# Changing side chains in a small binder to a clostridial recombinase

The target was a protein from Clostridium saccharobutylicum containing a resolvase/invertase-type recombinase catalytic domain, and the sequence used may cover just one domain.

Target sequence: MKVAIYANNSLTMNCDEQLRLCKEYINSYYNENYIDKVFIYEEKSTSTNNNFVFSKLMADAASKNFDILICYNLKSFFKNLKNFQNTYTLLDHYGIDLISVSEKLNTNTNPYEKPLISLILNAFLNLEG

Starting binder: NEREELADELFEKFLDYLEAAASGDKKKTAEAEKELLEAYAKVLKKIRELREERGGKGGGENN

Structure prediction before any mutation:
């Protein structure tokens, strides 16, 4: 199993701390023998290139380079429901599970979360138009 | 704008519900579920209002 960690500096938590907490989650939840590789994606810049690392992450996801995406906090990672919809739809299409450590989202292990996410996203789609 | 605010509230209540459910606290989960349902109902109400504005006064096909 290949895992990707995405960390994005915020006012409350830097990338290094997010990485540490995500790695602790992996170690406590998954056996080391099941983890073939951990890919690290750190978006430390707040300049006009702050989406470059995220774009690389999504290109690698489309190539199926990993099976699970882990972030520490969805509220910080996704600014709004539209951002979440765009990314989740692609991850779901690629067969990549999403984990958020702080909100305790784990689509790999929880059968309720994908149907609930679909319900929320369908409501948002109808709200837009 | 109001549509963005409603969507942001819905997302926030969804995440709150996930956290409450994972905690195992049935009272917190029930409260978070109620708040999620209320946010969802506000979105449905706004959808209905927008469809009525497009379909004219009080007589849209989706009334």
């Amino acid at each position: 199993m290949k895992v990707a960690i995405y960390a994005n500096n915020s006012l409350t938590m830097n990338c290094d701390e997010q990485l540490r907490l995500c790695k602790e989650y992996i170690n406590s939840y998954y056996n080391e023998n099941y983890i073939d590789k951990v890919f690290i994606y750190e978006e430390k810049s707040t300049s006009t290139n702050n989406n470059f690392v995220f774009s690389k992450l999504m290109a690698d996801a489309a190539s199926k380079n990993f099976d699970i995406l882990i972030c520490y906090n969805l509220k910080s990672f996704f600014k709004n429901l539209k951002n979440f919809q765009n990314t989740y739809t692609l991850l779901d299409h690629y067969g990549i599970d999403l984990i958020s450590v702080s909100e305790k989202l784990n689509t790999n292990t929880n059968p309720y979360e994908k149907p609930l996410i679909s319900l929320i996203l369908n409501a948002f789609l109808n709200l837009e138009g | 704008n109001e549509r963005e605010e409603l969507a942001d509230e819905l997302f926030e209540k969804f995440l709150d519900y996930l956290e409450a459910a994972a905690s195992g606290d049935k009272k917190k989960t029930a409260e978070a579920e109620k708040e999620l349902l209320e946010a969802y109902a506000k979105v449905l109400k706004k959808i209905r209002e927008l469809r009525e504005e497009r379909g004219g006064k009080g007589g849209g096909e989706n009334n």

The site was largely a hydrophobic helical surface, including target L81, F84, L116, I120, A123, F124 and L127, bordered by charged residues such as K75, E103, K104 and E113. The binder, 63 residues long, laid two helices against it.

All structures and effects described here were computed, not measured. Each candidate changed one binder residue and was compared with the baseline, the best design up to that point.

## 1. L36M

L36M came out behind the starting design in the prediction. The leucine, in the binder's second helix, had no consistent contact with the target, and with methionine the complex could not be modelled reliably. Lost contacts therefore offered no explanation.

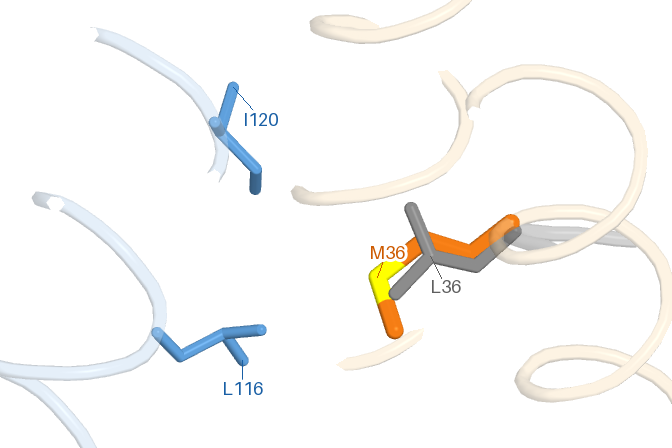
L36M near target L116 and I120, with the old side chain gray, the new one orange and target residues blue. Here and below, any dashes link polar atoms that lie close in one sampled model; the description keeps to bonds found in a majority of the models.

## 2. Y40H

Y40H was expected to hurt. The tyrosine, on the second helix, had rested against target L119 and A123, whereas the histidine version had no dependable placement. A smaller, more polar ring may have covered this nonpolar patch less well.

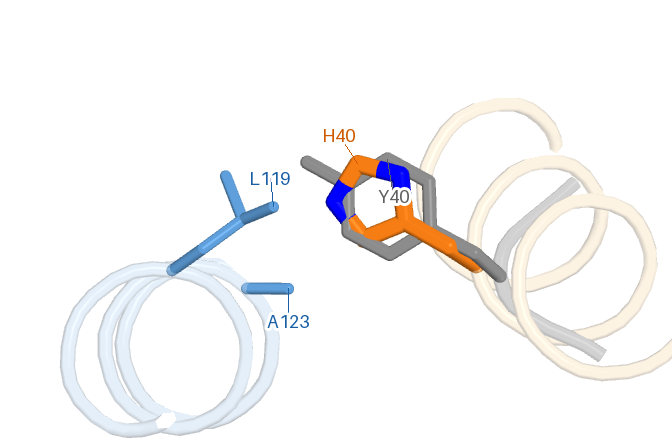
Y40H beside target L119 and A123.

## 3. L50R

With L50R, the prediction was essentially unchanged. Leucine had only grazed target L127, while arginine donated a hydrogen bond to that residue's backbone, and binder I47 gained contact with target A123. An exposed hydrogen bond competes with water, which may explain the lack of benefit. The change was not kept.

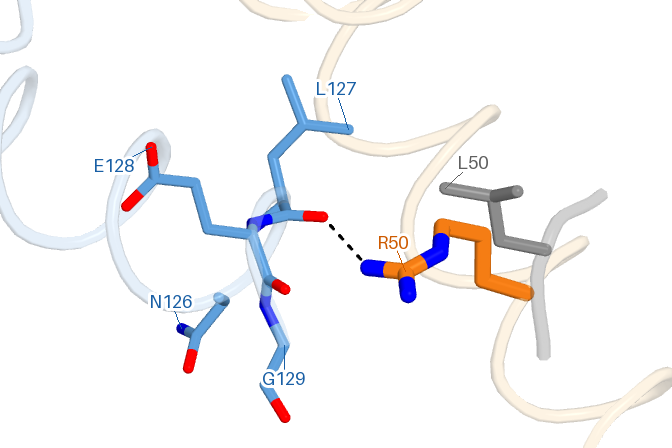
L50R with target N126, L127, E128 and G129.

## 4. E5R

E5R finished level with the baseline and was set aside. Neither glutamate nor arginine at this first-helix position engaged the target. Binder A7 lost its contact with target L81, apparently at little cost.

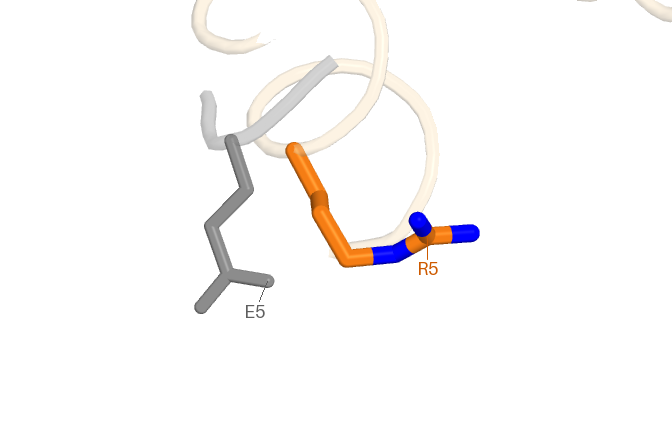
E5R, with no target residue close enough to be drawn.

## 5. E33F

E33F came out ahead in the prediction and became the baseline. Neither side chain at this second-helix position made lasting contact with the target, so the interface did not explain the gain. An effect on the binder's own packing was one possibility.

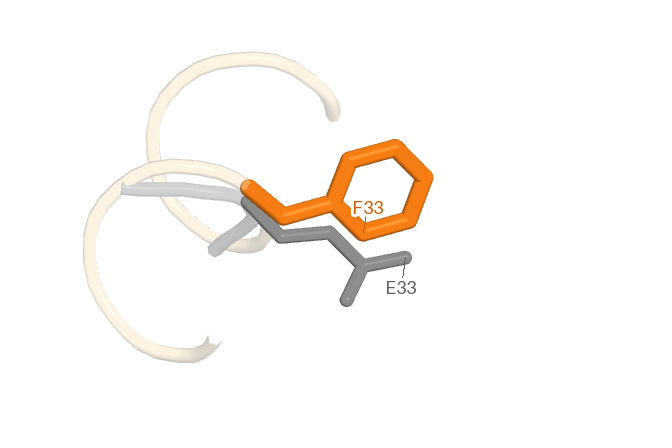
E33F, with no target residue within drawing range.

## 6. A7I

The prediction put A7I behind the new baseline. Alanine on the first helix had nestled against target L81 and F124, but with isoleucine the binding arrangement became uncertain. The larger, branched side chain probably did not fit a space suited to a methyl group.

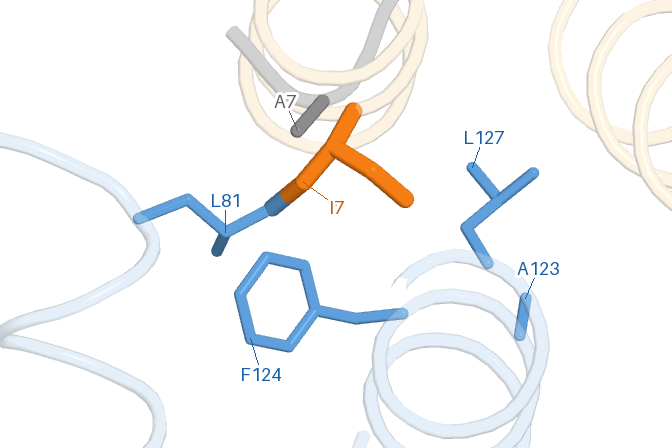
A7I among target L81, A123, F124 and L127.

## 7. G58L

G58L made no appreciable difference to the prediction and was dropped. The position lay near the binder's C-terminus, where neither glycine nor leucine engaged the target. Binder A7 again lost contact with target L81 without an evident penalty.

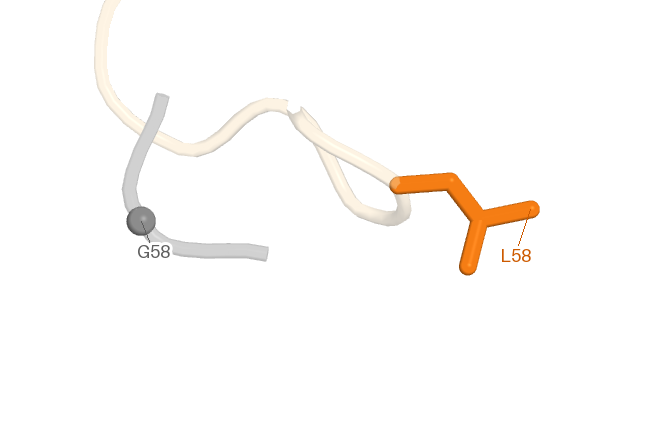
G58L, with the old binder laid onto the new pose and no target residue near enough to draw.

## 8. E19A

E19A was expected to hurt binding. The first-helix glutamate had lain against target E103 despite their shared negative charge, and alanine only brushed it. The lost contact may have outweighed any relief from repulsion, so nearby like charges were not enough to mark a residue as a liability.

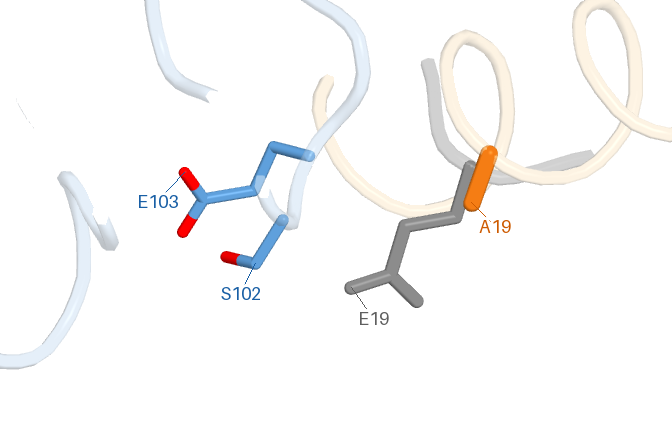
E19A beside target S102 and E103.

## 9. Y40F

Y40F fell behind in the prediction. Phenylalanine kept the tyrosine's contacts with target L119 and A123, leaving the loss unexplained by packing partners. Since histidine had also fared worse, the whole tyrosine side chain seemed to matter, although its hydroxyl had no identified hydrogen bond to the target.

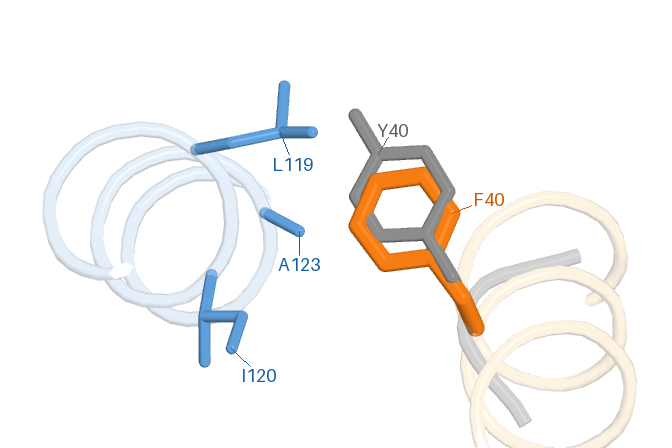
Y40F with target L119, I120 and A123.

## 10. L6G

L6G came out far behind in the prediction. Leucine had made only a glancing contact with target L127, yet the glycine version gave no trustworthy model of the complex. Glycine makes a backbone more flexible, so it may have loosened the start of the binder's first helix.

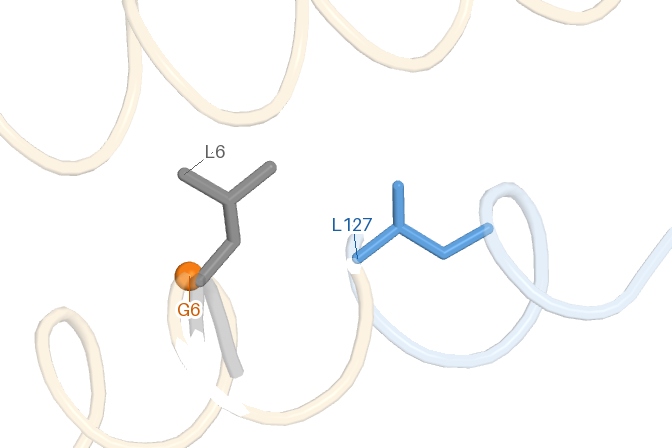
L6G near target L127.

## 11. R3I

R3I was expected to hurt badly. Arginine, at the start of the first helix, had lain against target L127, and isoleucine left the binder's position in doubt. Arginine's long chain can cover a leucine while its charged tip stays in water, a combination that the shorter, wholly nonpolar isoleucine probably could not replace.

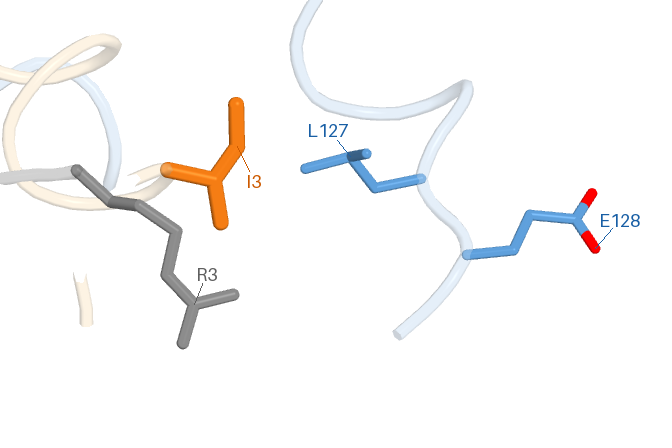
R3I beside target L127 and E128.

## 12. I47V

I47V was expected to help, and it joined E33F in the baseline. Isoleucine on the second helix had touched target A123, N126 and L127. Valine, one carbon smaller, gave up A123 but kept the others. The smaller side chain may have let the helix sit more comfortably against the target.

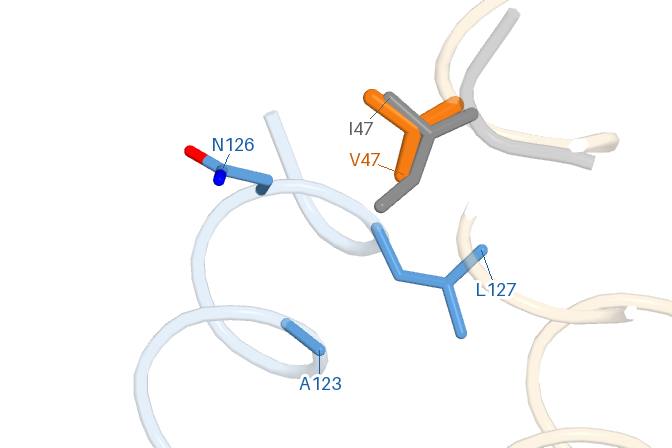
I47V with target A123, N126 and L127.

## 13. L18M

The prediction placed L18M behind the baseline. Leucine on the first helix had contacted target E103 and L105, while methionine kept L105 and exchanged E103 for E113. The compact, branched leucine may have filled this spot better than a longer, more flexible chain.

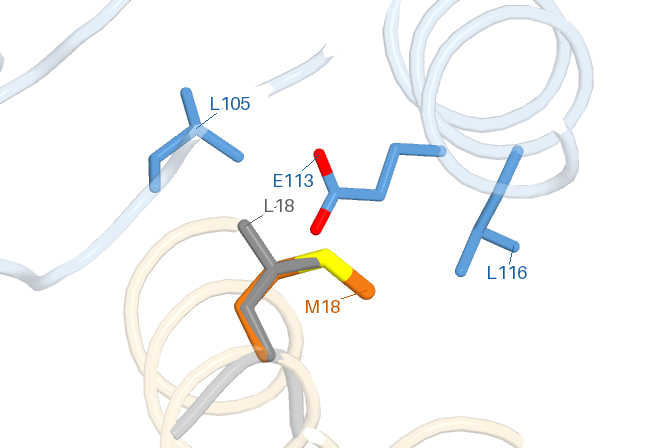
L18M near target L105, E113 and L116, with the old binder laid onto the new pose.

## 14. L36M

Tried on the baseline carrying E33F/I47V, L36M again came out behind in the prediction. Here leucine skimmed target I120, and methionine instead leaned against target L116. The new contact did not explain the loss. Both results were consistent with leucine better supporting the binder's own helical packing.

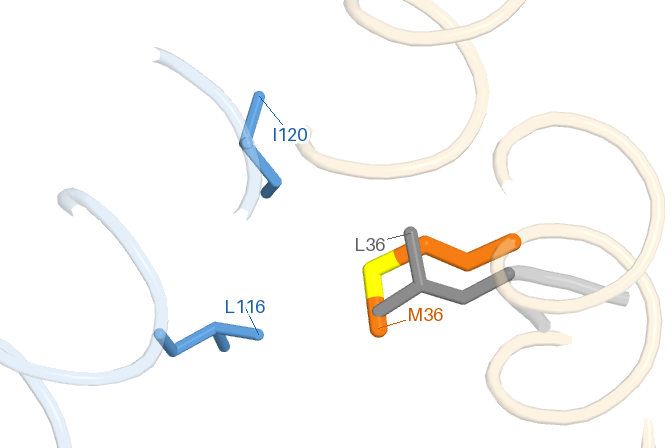
L36M in the E33F/I47V background, near target L116 and I120.

## 15. A22L

A22L was expected to hurt considerably. Alanine on the first helix had sat against target K104 and formed a hydrogen bond to it through the binder's backbone. With leucine, no convincing arrangement emerged. That bond required a close approach, which the bulkier side chain probably obstructed.

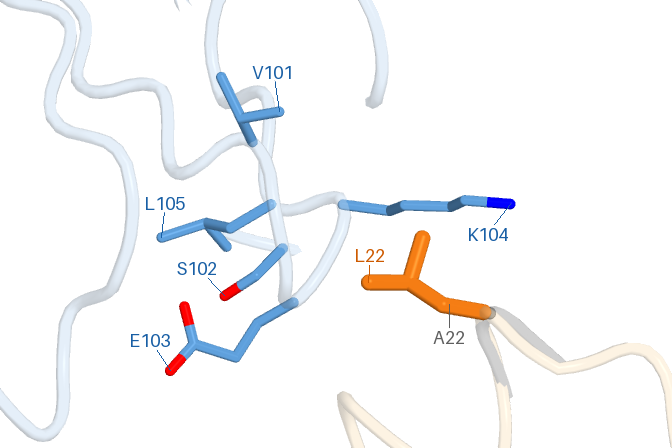
A22L beside target E103, K104 and L105, with the variant laid onto the earlier design's pose.

## 16. A21R

A21R came out far ahead in the prediction and was kept. Alanine at this first-helix position had not engaged the target. Arginine reached it, donating a hydrogen bond to the backbone of target K104 and forming a salt bridge with target E113. Its length and positive tip suited both partners, which probably accounted for much of the gain.

Other contacts shifted too. Binder F14 exchanged target I117 for F84, binder R51 gained a hydrogen bond to target N126, and binder E19 no longer rested against target E103.

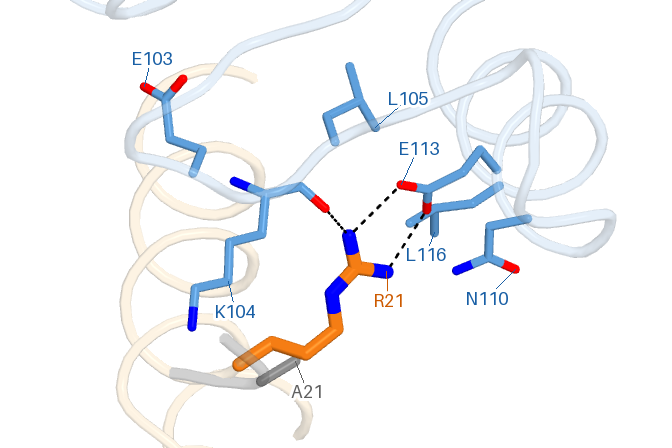
A21R with target E103, K104, L105, N110, E113 and L116.

## The final design

The best design carried A21R/E33F/I47V. It came out far ahead of the starting binder in the prediction, with a confidently modelled interface.

Final binder: NEREELADELFEKFLDYLEARASGDKKKTAEAFKELLEAYAKVLKKVRELREERGGKGGGENN

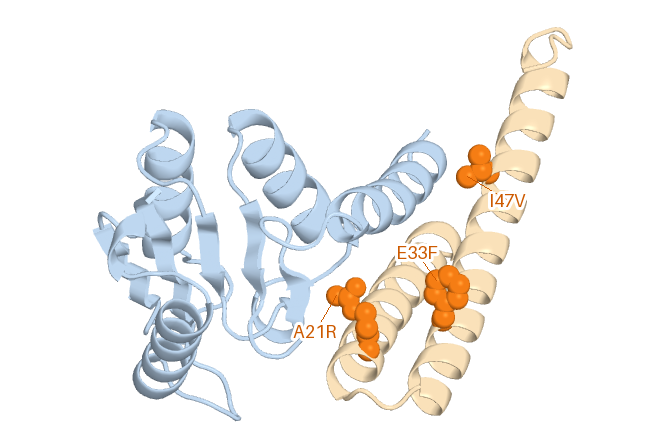
The final complex, with the target pale blue, the binder pale orange and the side chains that differ from the start as orange spheres.

## What this target wants from a binder

The predictions favored a hydrophobic center with polar contacts at its edges. On the binder's first helix, L10, F11, F14, L15 and Y17 covered a surface including target L74, F78, L81, F84, L116 and I120, although these binder positions were never varied. On the second, Y40, V43 and V47 covered target L119, A123, N126 and L127. Tyrosine was preferred at binder position 40, and valine over isoleucine at 47.

At the edges, the predictions favored arginine at binder position 21, reaching target E113 and the K104 backbone, and at position 3, beside target L127. They also favored binder L18 against target L105, and binder E19, which formed a salt bridge with target K75 in the final model. Phenylalanine at binder position 33 was preferred without any direct contact.

The changes to avoid, according to the predictions, were added bulk at the closely fitted binder alanines 7 and 22, glycine at 6, methionine at 18 or 36, and shorter nonpolar replacements for R3 or E19.